# Minibinder variants against a cyanobacterial TPS domain protein

The target was the filamentous haemagglutinin FhaB/tRNA nuclease CdiA-like TPS domain-containing protein from Cyanophyceae.

Target sequence: MFVKSLSGRWFCGLGIVGSAIVLSANCSEAQIIPDNTLGAESSVVTPNVVIRGIPSNRIDGGATRGANLFHSFQDFNIGEGRGAYFSNPVGIANILSRVTGSNPSNILGRLGVLSNANLFFINPNGIIFGQNARLDVGGSFLASTANSLVFDQNFEFSTTNPQAPPLLTVKVPNGLQFGDNSGSIRTQSTVLQVPQGNTLALVGSEVRQC

Starting minibinder: MKEKYFDIVIIFSDDYIAEVDTTDNLIAELKSIEYKDNGTAVFRFRVKQKAPKRINFSVIKVYKK

All structures and effects on binding described here were computed, not measured.

## Tyrosine 5 to glutamine, phenylalanine 6 to glycine, valine 9 to isoleucine

In the binder's first strand, Tyr5 grazed target Ser205, Phe6 lay against target Phe178, and Val9 paired backbones with target Leu202 while touching Val207. The modelled interaction got far weaker, and the start remained the running best. No reliable pose emerged. Glycine may have cost both packing and strand stability, though its effect was not isolated.

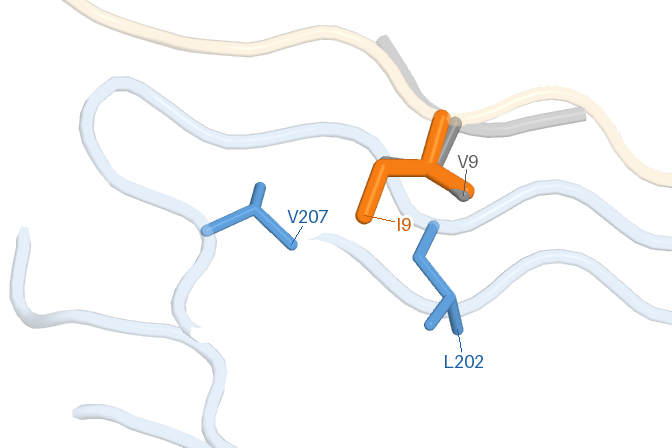
Valine 9 to isoleucine beside target Leu202 and Val207, with the old side chain gray, the new one orange and target residues blue. Each close-up shows one of several predicted models, with close polar atoms joined by dashes; the text goes by what most predictions agree on, which may be fewer bonds.

## Lysine 36 to isoleucine, isoleucine 55 to methionine

Binder Lys36, in the third strand, just reached target Thr190. Ile55, in the fifth, paired with the target's Leu176 backbone and leaned on its Phe178. This mutant came out far behind in the prediction. Ile36 found no lasting partner, while Met55 kept the backbone bond but met target Val203 instead of Phe178. A flexible chain perhaps fitted there less well than a branched one.

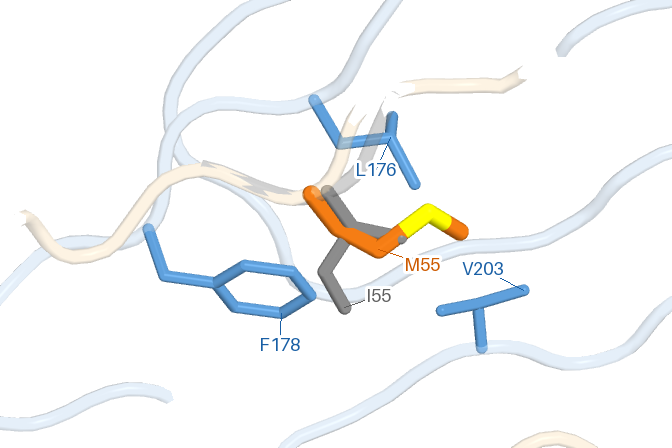
Isoleucine 55 to methionine, with target Leu176, Phe178 and Val203.

## Tyrosine 5 to glutamine, aspartate 7 to leucine

While binder Tyr5 only brushed the target, Asp7 hydrogen-bonded to the backbones of target Gly204 and Val207 and rested against Glu206 and Val207. The pair of edits was predicted to weaken binding greatly, and the binder could not be placed with confidence. Leucine's side chain cannot hydrogen-bond, which made position 7 the likelier cause.

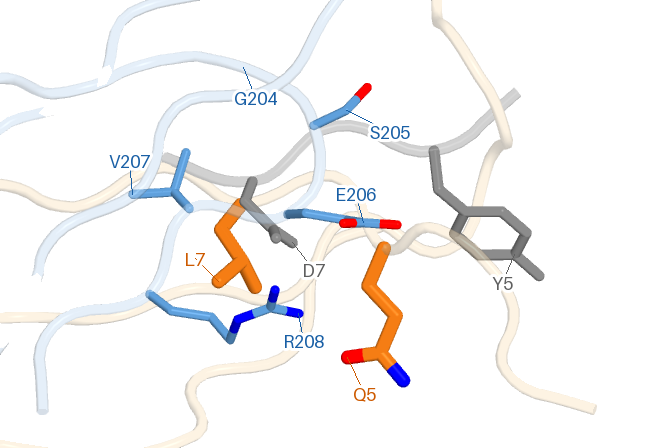
Aspartate 7 to leucine and tyrosine 5 to glutamine, along target Gly204 to Arg208.

## Aspartate 7 to glutamate, lysine 53 to histidine, isoleucine 55 to serine

Binder Asp7 held the target near Val207, and Ile55 touched target Phe178. The binder's loop residue Lys53 engaged target Gln177 and Phe178 and formed a salt bridge with Asp180. These replacements were computed to be strongly unfavorable, leaving no trustworthy pose. Keeping the charge at position 7 was not enough; glutamate's extra length or the loss of nonpolar bulk at 55 could have contributed.

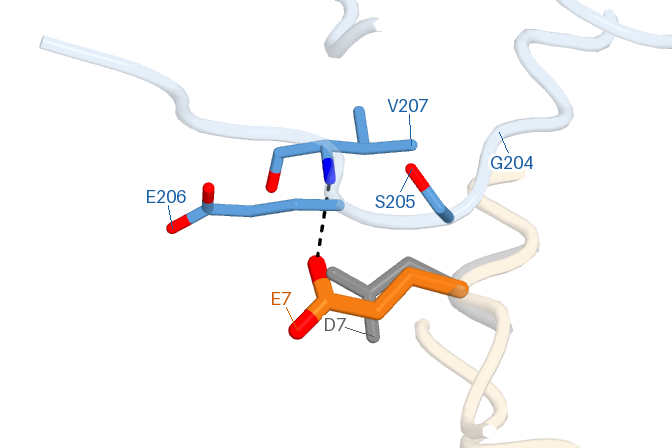
Aspartate 7 to glutamate, beside target Gly204 to Val207.

## Aspartate 7 to lysine, lysine 53 to serine, phenylalanine 57 to methionine

Along with the polar contacts of binder Asp7 and Lys53, this mutant altered Phe57, a loop residue nestled among target Phe120, Leu142 and Pro173 to Leu176. It fell far behind the running best in the prediction. No dependable complex formed, so a charge reversal, a removed salt bridge and a missing ring all remained plausible causes.

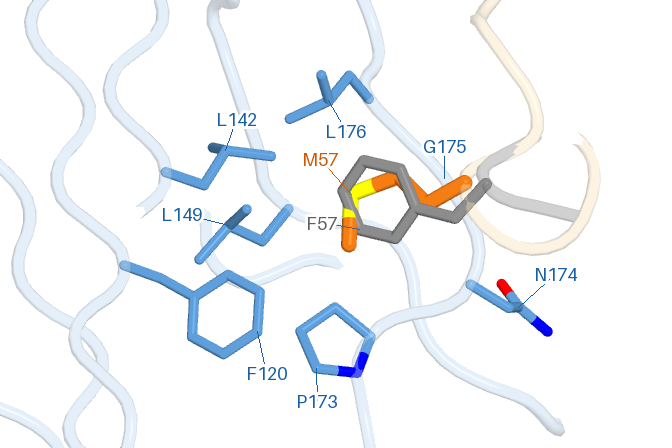
Phenylalanine 57 to methionine, among target Phe120, Leu142, Leu149 and Pro173 to Leu176.

## Phenylalanine 6 to isoleucine, valine 9 to methionine, lysine 53 to tyrosine

Binder Phe6 and Lys53 both touched target Phe178, and Val9 touched target Val207. The modelled interaction got stronger, and all three edits entered the running best.

Met9 now reached target Leu202 with its side chain as well as its backbone. Ile6 and Tyr53 stayed against Phe178, although the salt bridge to target Asp180 was gone. Further along, binder Ser13 and Tyr16 engaged target Gln196 and Gly197 as binder Phe12 let go. Better nonpolar coverage probably helped, but no single edit could take the credit.

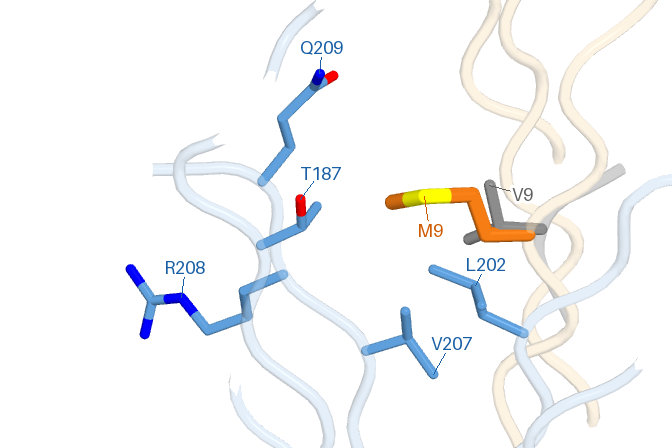
Valine 9 to methionine, near target Leu202, Val207 and Gln209.

## Isoleucine 6 to phenylalanine

Binder Ile6 rested on target Phe178. Restoring the ring on its own was predicted to weaken binding, so isoleucine stayed. Phe6 only skimmed target Gly204 and Ser205, and binder Ser13 lost target Gln196. In this setting the larger side chain seemed not to settle against Phe178.

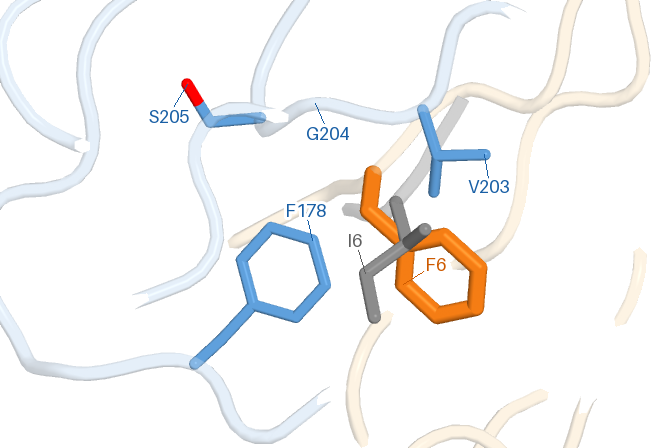
Isoleucine 6 to phenylalanine, with target Phe178 and Val203 to Ser205.

## Isoleucine 55 to phenylalanine

In the running best, binder Ile55 made a backbone hydrogen bond with target Leu176. A ring here was computed to be unfavorable. Phe55 kept that bond but added no packing, and binder Phe57 lost touch with target Phe120, suggesting that the extra bulk disturbed its neighbor's seat.

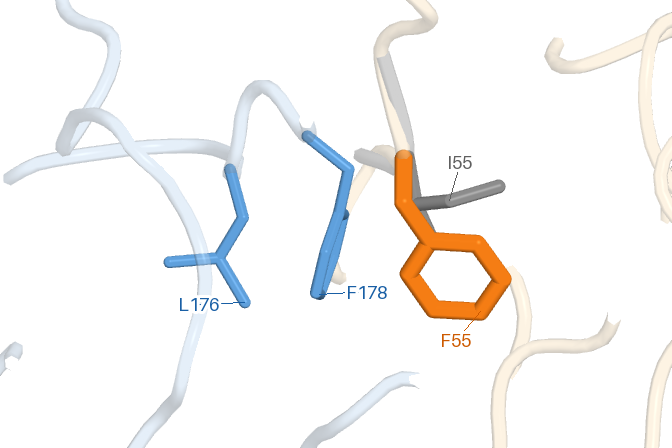
Isoleucine 55 to phenylalanine, beside target Leu176 and Phe178.

## Methionine 9 to phenylalanine, proline 52 to histidine, tyrosine 53 to phenylalanine

Binder Met9 covered target Leu202 and Val207, while the binder's Pro52 and Tyr53 lay against target Gln177 and Phe178, respectively. The prediction put this mutant far behind. Phe9 added target Gln209 and His52 bonded to the Phe178 backbone, but binder Asp7 lost target Glu206 and binder Tyr16 lost target Gly197. The local gains may have come at the expense of the wider fit or of the loop's rigidity.

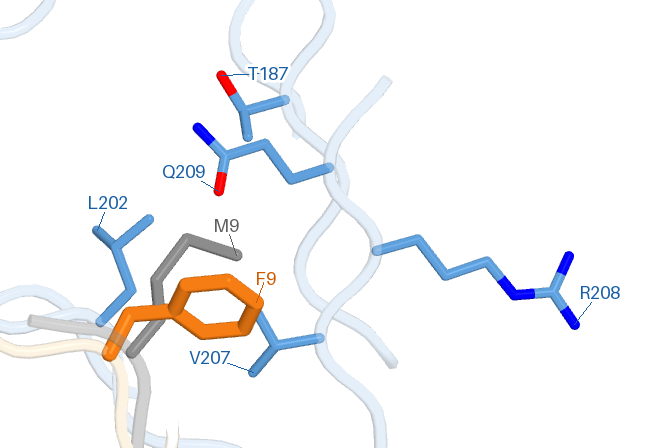
Methionine 9 to phenylalanine, near target Leu202, Val207 and Gln209.

## Lysine 4 to arginine, aspartate 7 to leucine, methionine 9 to histidine

On the binder's first strand, Lys4 scarcely met target Asp180, Asp7 bonded to the target backbone, and Met9 spanned target Leu202 and Val207. The modelled interaction got much weaker, with no convincing pose. The likely trouble was a double mismatch: a nonpolar group at a hydrogen-bonding site and a polar ring on a greasy patch.

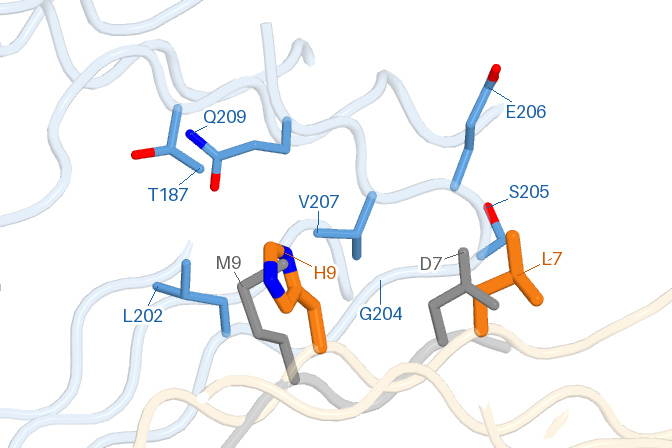
Methionine 9 to histidine and aspartate 7 to leucine, with target Leu202 and Gly204 to Val207.

## Isoleucine 6 to phenylalanine, glutamine 49 to valine

Binder Ile6 touched target Phe178, whereas Gln49, in the binder's fourth strand, had no persistent target contact. Together the edits were predicted to strengthen binding, and both were carried forward.

Phe6 now sat against target Phe178, Gly204 and Ser205, and binder Lys4 against target Asp180. Since the same ring alone had fallen behind on the same background, Val49 evidently made the difference. It made no steady contact that would explain this, though valine's preference for strands may have steadied the binder.

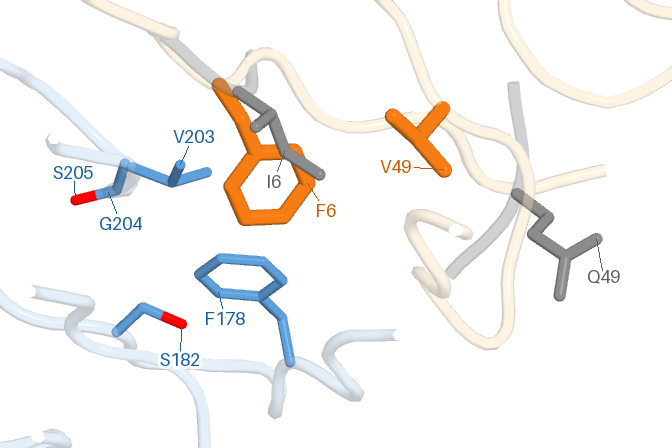
Isoleucine 6 to phenylalanine and glutamine 49 to valine, with target Phe178, Gly204 and Ser205.

## Isoleucine 11 to valine, arginine 44 to lysine, tyrosine 53 to arginine

Binder Ile11 paired with and leaned on target Leu200, Arg44 hydrogen-bonded to target Gln209, and Tyr53 lay on target Phe178. Predicted binding was essentially unchanged, and the running best stood. Val11 retained the Leu200 contacts, Lys44 merely brushed Gln209, and Arg53 exchanged ring packing for a salt bridge with target Asp180. Gains and losses may have cancelled.

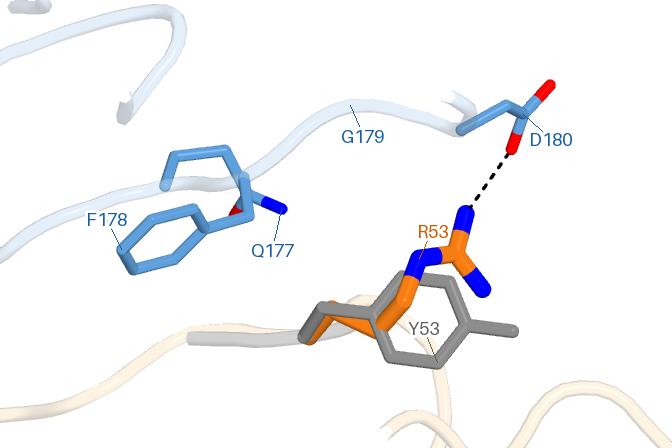
Tyrosine 53 to arginine, along target Gln177 to Asp180.

## Phenylalanine 6 to valine, isoleucine 55 to alanine, phenylalanine 57 to isoleucine

Binder Phe6 and Ile55 shared target Phe178, and Phe57 occupied the site lined by target Phe120 and Leu142. Shrinking all three was computed to be highly unfavorable. Val6 still reached Phe178, but Ala55 did not, and Ile57 touched only target Asn174, without the former backbone bond. Lost hydrophobic burial, most visibly at 57, was the probable reason.

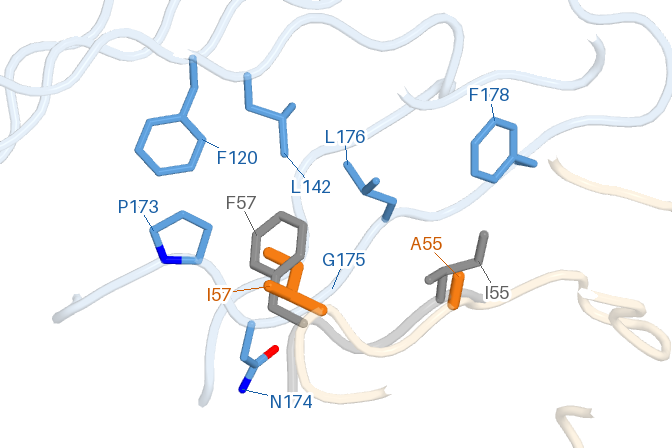
Phenylalanine 57 to isoleucine and isoleucine 55 to alanine, with target Phe120, Leu142, Asn174 and Phe178.

## Phenylalanine 6 to tyrosine

The ring of binder Phe6 contacted target Phe178, Gly204 and Ser205. Adding a hydroxyl left the mutant about level in the prediction, and it was not kept. Tyr6 had the same partners, so the ring appeared to do the work.

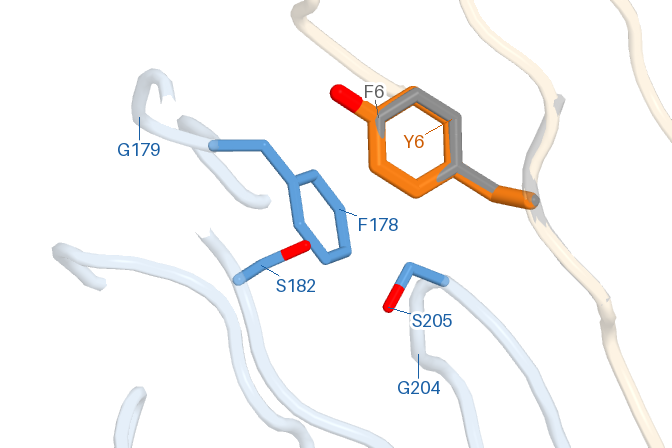
Phenylalanine 6 to tyrosine, near target Phe178, Gly204 and Ser205.

## Phenylalanine 12 to isoleucine

Late in the binder's first strand, Phe12 lay across target Gly197, Asn198 and Thr199. The mutant came out ahead in the prediction and became the running best. Ile12 itself kept only Thr199, but binder Ile10 gained target Thr199 and Ala201, and binder Ser13 regained target Gln196. A smaller, strand-favoring side chain probably let its neighbors settle closer.

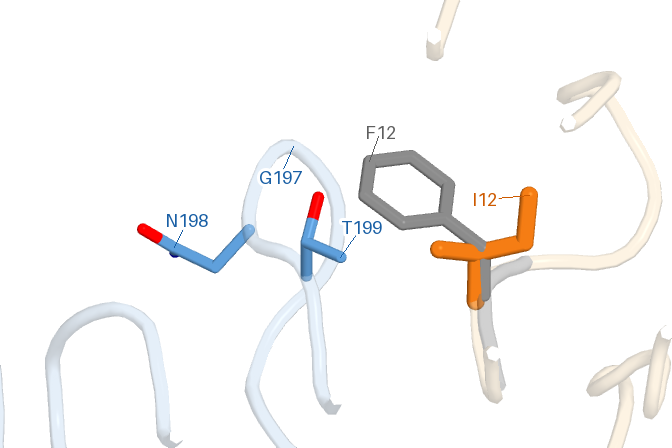
Phenylalanine 12 to isoleucine, beside target Gly197, Asn198 and Thr199.

## Tyrosine 5 to aspartate, threonine 22 to aspartate

Binder Tyr5 made glancing contact with target Ser205, and Thr22, in a binder loop, had no stable target partner. The modelled interaction hardly changed, and neither edit was adopted. Both aspartates stayed peripheral, which likely explained the tolerance, although binder Arg46 picked up a hydrogen bond to the Ser205 backbone.

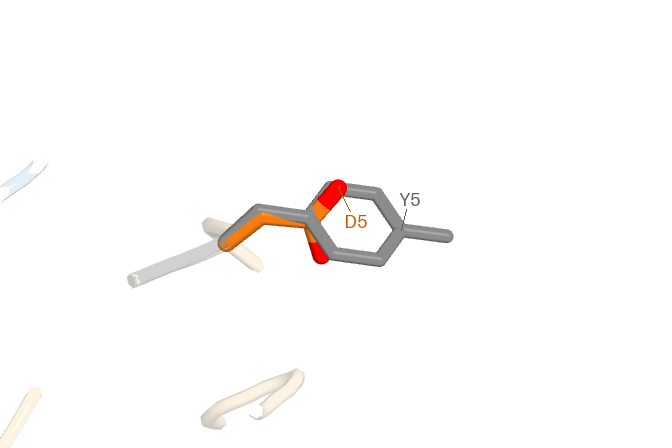
Tyrosine 5 to aspartate, with no target residue near enough to be drawn.

## What the predictions favored

The best design carried valine 9 to methionine, phenylalanine 12 to isoleucine, glutamine 49 to valine and lysine 53 to tyrosine. It came out far ahead of the start in the prediction, with a confidently modelled interface.

Final sequence: MKEKYFDIMIIISDDYIAEVDTTDNLIAELKSIEYKDNGTAVFRFRVKVKAPYRINFSVIKVYKK

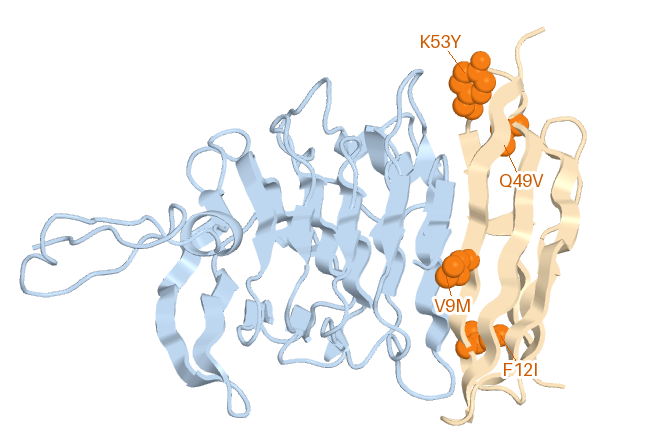
The whole final complex, with the target pale blue, the binder pale orange and side chains that differ from the start as orange spheres.

The predictions favored a binder that paired backbones with two target segments: binder positions 7, 9 and 11 with target Gly204, Leu202 and Leu200, and positions 53, 55 and 57 with target Phe178, Leu176 and Asn174.

Along the binder's first strand, they favored a hydrogen-bonding aspartate at 7 among nonpolar neighbors: methionine at 9, and branched side chains at 8, 10, 11 and 12, although 8 and 10 were never varied. Position 6 did best when it reached target Phe178, as phenylalanine or tyrosine did with valine at binder position 49. In the other segment, they favored isoleucine at 55 and phenylalanine at 57, alongside the unvaried salt bridge from binder Arg54 to target Glu156. Position 53 accepted tyrosine or arginine.

They disfavored phenylalanine at 12 or 55, each compared directly with isoleucine. Every mutant that replaced binder Asp7 or Phe57, shrank Ile55, or put glycine at 6 or a ring at 9 was also predicted to bind far more weakly, though those edits always came with others.